# Mutations in a minibinder against Faecalicoccus ComK

Target, competence protein ComK from Faecalicoccus (possibly one domain of it): MRCFFMTNYLYYNYANSSVCKVAEEQIEYEPCSSVHRYFDQECLRHGSTLKGRKTAYANQMNQKQYIPVIVQEKPHCIFFPIKPLDDPKNIWICYEKIDFVTYNKKICTIHFKDHTCLECEEPHRVQKQMRQIFRYLRRLDV

Starting binder, 67 residues: MEKLTPEEIEDFYRMAERFEKGEISFEEFYDFALKILAIAPNDPEFQRKAHRILERLKEKDEREKAQ

The target site combines a helical face (Q127, M130, R131, F134, R135 and R138), a neighboring strand (D99, F100, V101 and Y103), and nearby Y95, I98 and K113. The binder meets it with its N-terminal loop and first two helices. All structures and binding effects here are computed, not measured, and may be mistaken.

Each round mutates the current lead, initially the starting binder. Mutated residues always belong to the binder, and their contact partners to the target.

## Round 1: E8P and K35R

E8, in helix 1, forms salt bridges with R131 and R135. K35, in helix 2, packs against Y95 and I98 and hydrogen-bonds to the I98 backbone. The calculation strongly disfavors the pair. R35 adds backbone hydrogen bonds to Y95 and E96 but remains near the like-charged K113. P8 touches F134 and loses the salt bridges, a likely cost alongside proline's tendency to distort helices.

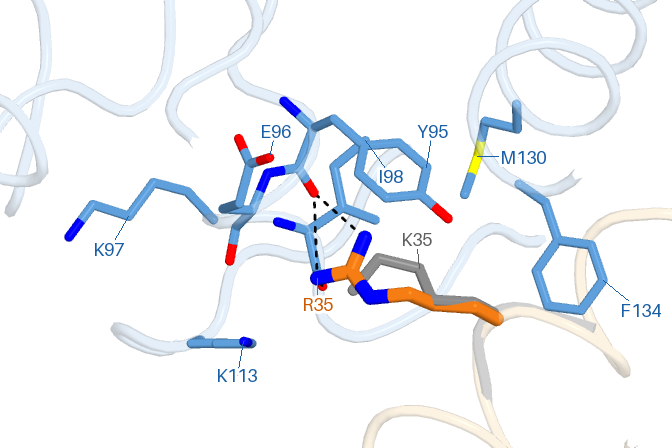
K35R near target Y95, I98 and K113, with the old side chain gray, the new one orange and target residues blue. The close-ups each come from a single predicted structure, whose polar contacts are dashed; the discussion ignores those that don't recur across predictions.

## Round 2: D11M and I39V

D11, in helix 1, pairs with R138, while I39, in helix 2, packs against M130, R131 and F134. This variant is disfavored. M11 still touches R138 but has no charge to pair with it, the shorter V39 misses F134, and binder A38 loses contact with M130. Both lost charge and thinner packing may contribute.

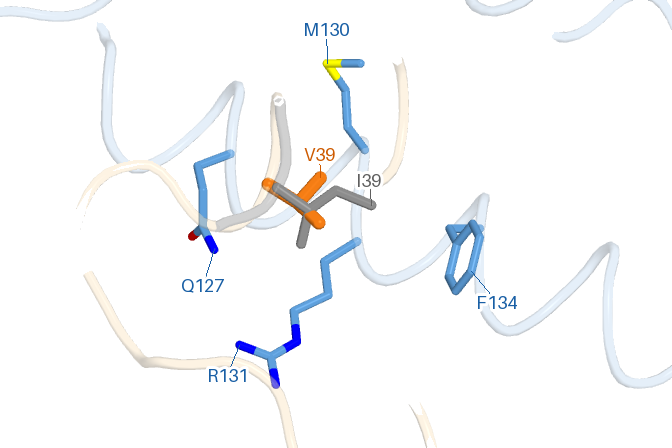
I39V with target Q127, M130, R131 and F134.

## Round 3: D11N and F32V

These mutations alter the salt bridge from D11 to R138 and the packing of F32, in helix 2, against F134. The calculation strongly disfavors them and finds no reliable binding mode. Removing a charge and an aromatic ring together plausibly undermines the hold on the target helix.

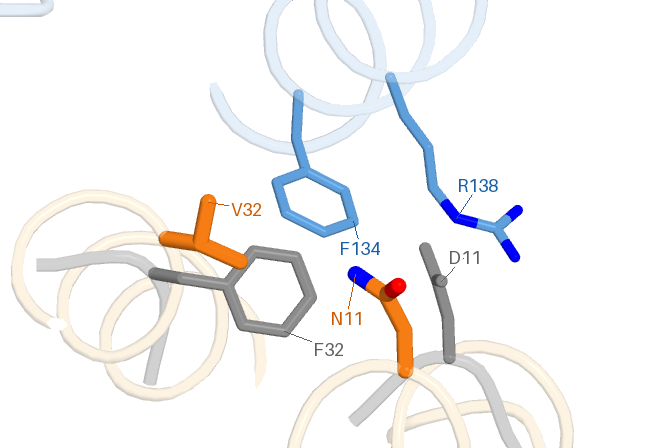
D11N and F32V with target F134 and R138.

## Round 4: E2R and F32G

E2, in the N-terminal loop, forms a salt bridge with R131, and F32 rests against F134. The combination is strongly disfavored, leaving the binder's placement uncertain. Arginine would face a like charge, while glycine removes the ring and tends to destabilize helices.

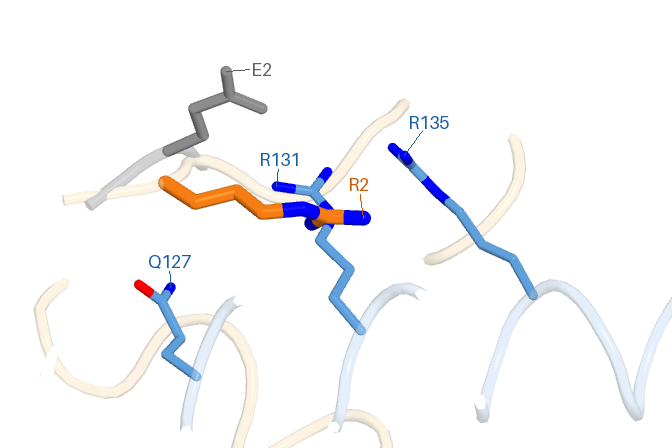
E2R, laid onto the earlier design's pose, with target Q127, R131 and R135.

## Round 5: T5S and E8K

Loop residue T5 only grazes R131 and R135, the arginines that pair with E8. The result is strongly disfavored, and no dependable complex emerges. Repulsion between the new lysine and these arginines seems a likelier cause than the small change to serine.

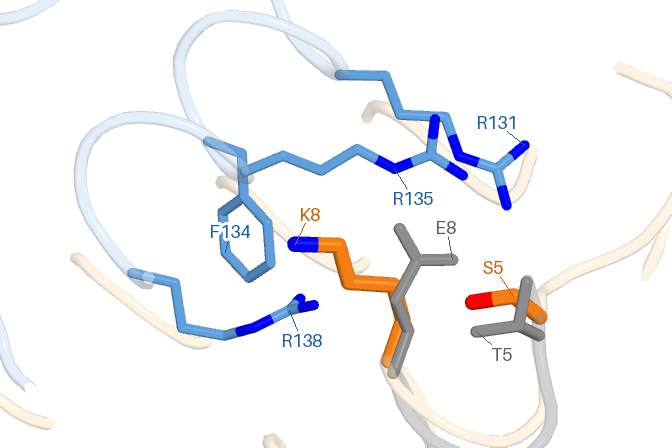
E8K and T5S, laid onto the earlier design's pose, with target R131, F134, R135 and R138.

## Round 6: I36N and L57F

I36, in helix 2, packs against F134, whereas L57, in helix 3, has no persistent target contact. The calculation disfavors this pair. N36 still touches F134, but a polar amide is probably a poorer partner for the ring. F57 stays off the interface, although it could affect the binder's fold.

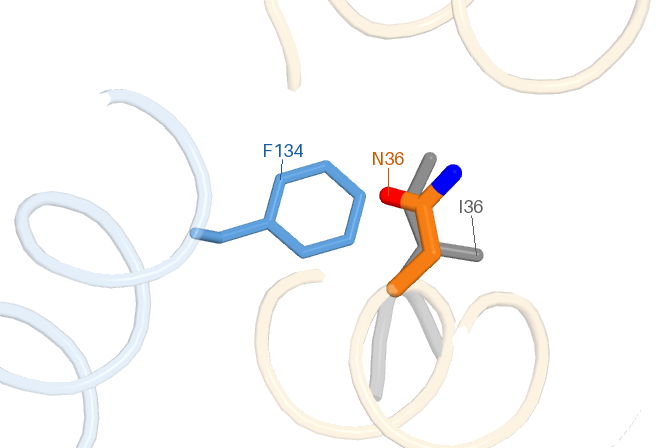
I36N beside target F134.

## Round 7: D11E and L34N

D11 pairs with R138, and L34, in helix 2, lies against the acidic D99. This variant is favored by the calculation and becomes the current lead. E11 preserves the salt bridge, while N34 hydrogen-bonds to the side chain and backbone of D99 and packs against F100. The amide appears better suited than leucine to this polar spot, though E11 may share the credit.

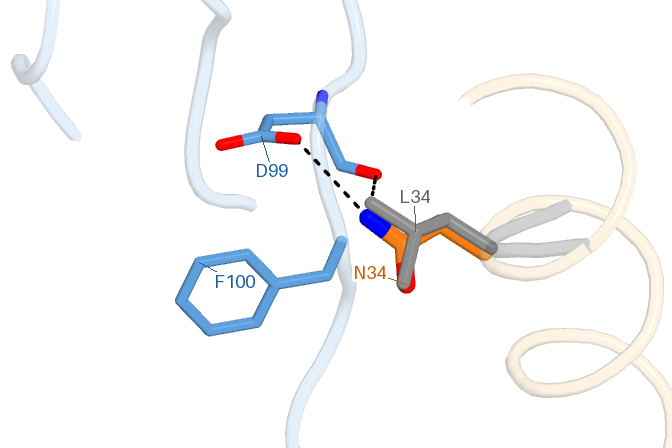
L34N with target D99 and F100.

## Round 8: K3S and I39L

K3, in the N-terminal loop, makes a backbone hydrogen bond with R131, and I39 fits against M130, R131 and F134. Together the mutations are disfavored. S3 keeps its bond, and L39 keeps the packing and adds a backbone hydrogen bond with R131. Binder P41 loses contact with Q127, but otherwise the contacts offer little explanation.

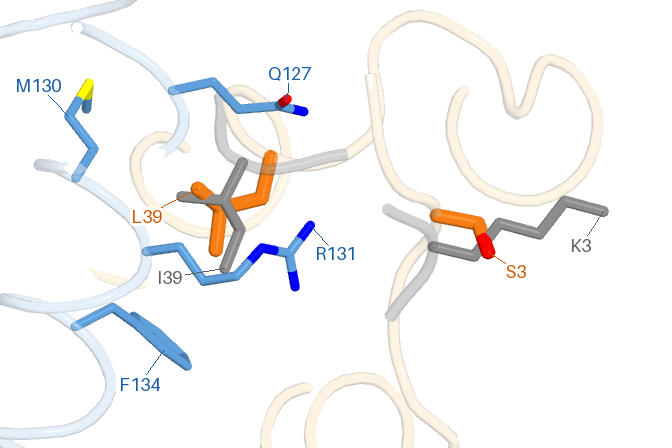
I39L and K3S with target Q127, M130, R131 and F134.

## Round 9: K3S and A38G

The change at K3, beside R131, now accompanies one at A38, a helix 2 residue that packs against V101 and M130. The calculation disfavors the variant. Backbone hydrogen bonds to R131 and Y103 persist, but G38 loses the packing. The missing methyl group is a plausible cause, although K3S is also common to this round and the previous one.

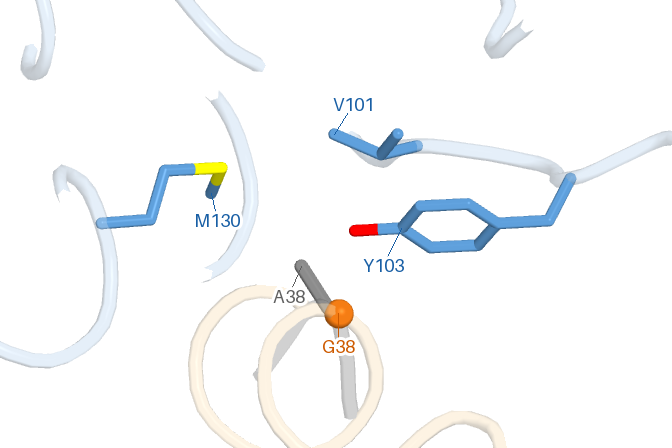
A38G with target V101, Y103 and M130.

## Round 10: E8L and I39M

E8 pairs with R131 and R135, and I39 occupies the neighboring nonpolar patch. The new pair is strongly disfavored, with no trustworthy pose. Leucine cannot form salt bridges, and flexible methionine may fit the patch less well than branched isoleucine.

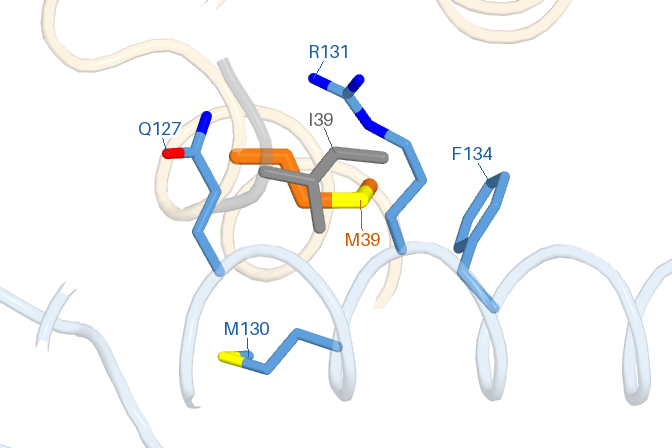
I39M with target Q127, M130, R131 and F134.

## Round 11: Y30K and N34T

Y30, in helix 2, merely brushes D99, to which N34 is hydrogen-bonded. The calculation is essentially indifferent, and the current lead stands. K30 remains marginal, while T34 keeps only the bond to the D99 backbone. That bond may suffice, or the two mutations may offset each other.

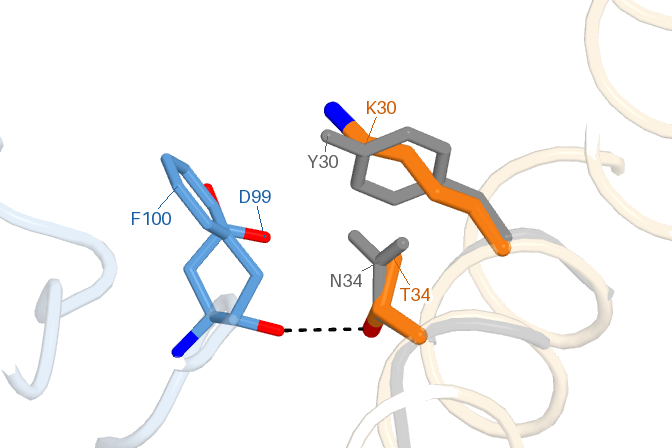
N34T and Y30K with target D99 and F100.

## Round 12: K35Y and A38L

K35 packs against Y95 and bonds to the I98 backbone, and A38 nestles against V101 and M130. This combination is strongly disfavored and cannot be placed with confidence. Leucine may be too large for the alanine site, and tyrosine is unlikely to reproduce lysine's bond.

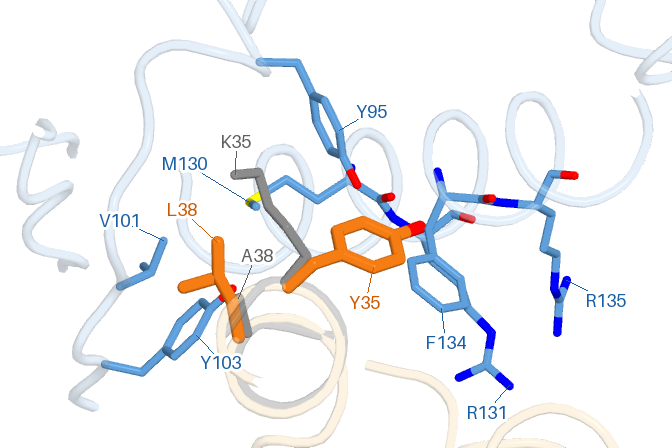
K35Y and A38L, laid onto the earlier design's pose, with target Y95, V101, Y103, M130 and F134.

## Round 13: D31E and A38Y

D31, in helix 2, forms a salt bridge with K113, while A38 faces V101 and M130. The calculation strongly disfavors the pair and settles on no reliable arrangement. Because glutamate retains the charge, crowding by tyrosine is the likelier problem.

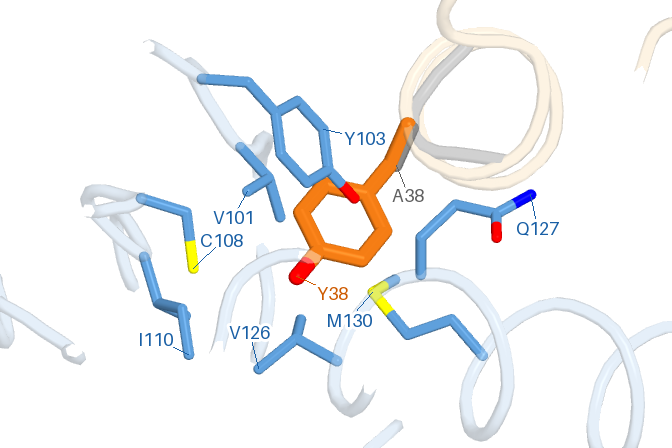
A38Y, laid onto the earlier design's pose, with target V101, Y103, Q127 and M130.

## Round 14: T5V and A38G

T5 lies at the fringe of R131 and R135, and A38 contacts V101 and M130. The variant is strongly disfavored. V5 remains peripheral, and G38 again loses its packing. The contacts do not explain why the penalty exceeds that in round 9, but threonine may help cap the start of helix 1, which valine cannot do.

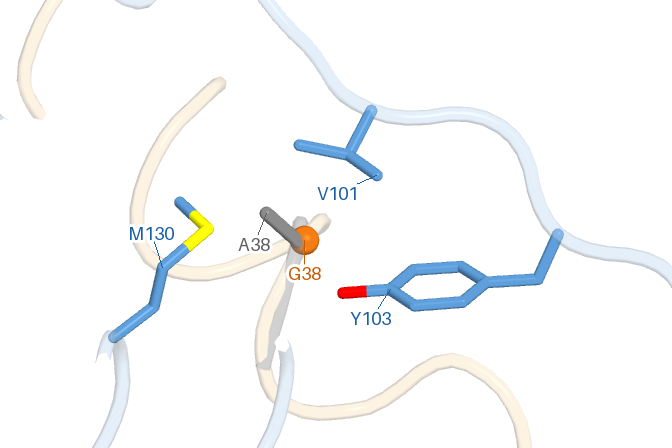
A38G beside target V101, Y103 and M130.

## Round 15: E8Q and K35F

These mutations replace E8, the partner of R131 and R135, and K35, which bonds to the I98 backbone. They are strongly disfavored, and the binding mode is unresolved. Glutamine retains glutamate's shape without its charge, and phenylalanine's ring cannot donate lysine's hydrogen bond, so either could be responsible.

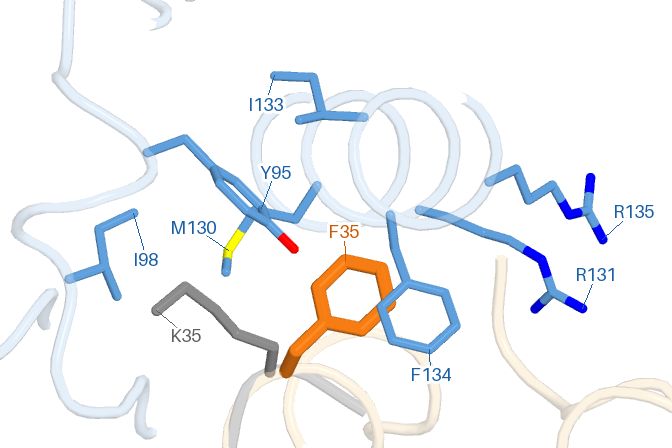
K35F, laid onto the earlier design's pose, with target Y95, I98, M130 and F134.

## Round 16: Y30R and D61H

Y30 makes only glancing contact with D99, and D61, in helix 3, has no lasting target contact. The calculation favors this pair, which is carried into the current lead. R30 forms a salt bridge with D99, while H61 stays clear of the target. Binder K35 gains packing against M130, and M1 releases Y103, H124 and Q127. The salt bridge probably helps, with arginine reaching a partner that lysine did not engage in round 11.

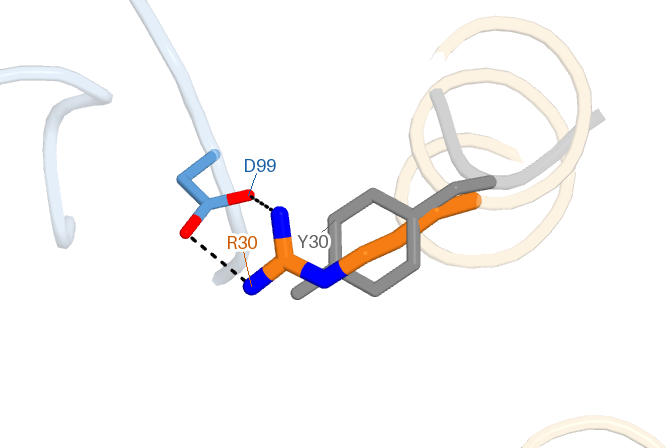
Y30R beside target D99.

## Round 17: E2D and D43E

In the current lead, E2 makes a backbone hydrogen bond with R131, and loop residue D43 has no steady partner on the target. The variant is favored and takes over as the current lead. D2 forms a salt bridge with R131, while E43 remains off the interface. M1 gains backbone hydrogen bonds with R131 and R135, and K3 shifts its bond from R131 to R135. E8 gives up its salt bridge with R131, and F32 its contact with R138. The shorter acid may seat the N-terminal loop better, although E2D is not tested alone.

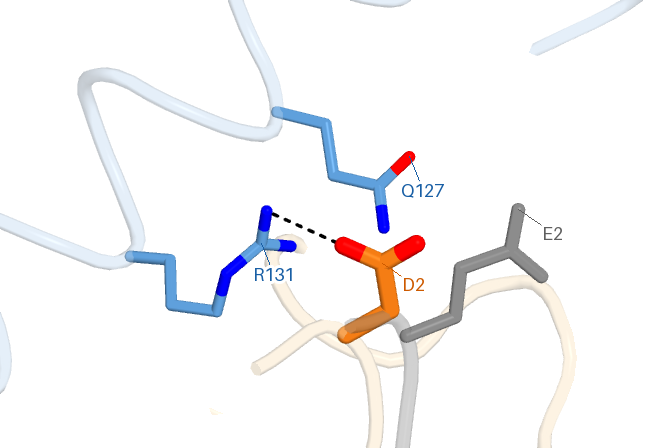
E2D with target Q127 and R131.

## The resulting design

The best design carries E2D, D11E, Y30R, L34N, D43E and D61H. The calculation strongly favors it over the starting binder and models its interface with confidence.

Final binder: MDKLTPEEIEEFYRMAERFEKGEISFEEFRDFANKILAIAPNEPEFQRKAHRILERLKEKHEREKAQ

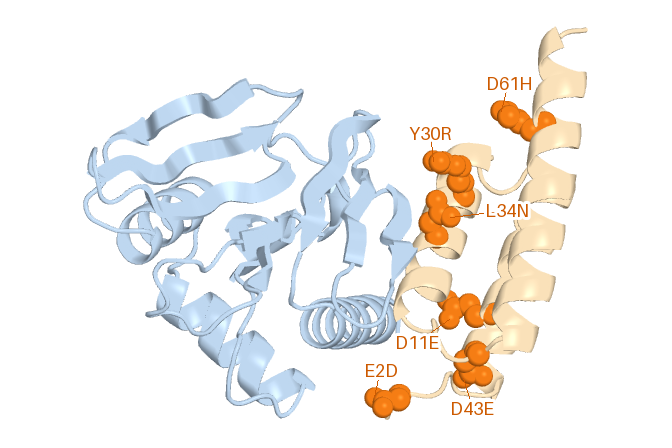
The final complex, with the target pale blue, the binder pale orange and side chains that differ from the start shown as orange spheres.

## What the target wants from a binder

Because every round changes two residues, these positional preferences are inferences. The predictions favor acidic side chains at binder positions 2, 8 and 11, facing target R131, R135 and R138. Every variant that neutralizes or reverses one of these charges is disfavored.

In the nonpolar center, the predictions favor keeping F32 and I36 against F134, and I39 against M130, R131 and F134. Position 38 appears to need alanine, since glycine loses packing against V101 and M130, while leucine and tyrosine probably crowd the site.

Around target D99, they favor arginine at position 30 and a small hydrogen-bonding side chain at 34, with asparagine retained and threonine apparently tolerated. D31 pairs with K113, and K35 bonds to the I98 backbone.

The changes to avoid, according to the predictions, are loss of the acids facing the arginines, smaller or polar residues against F134, aromatic rings at 35, and either glycine or bulk at 38.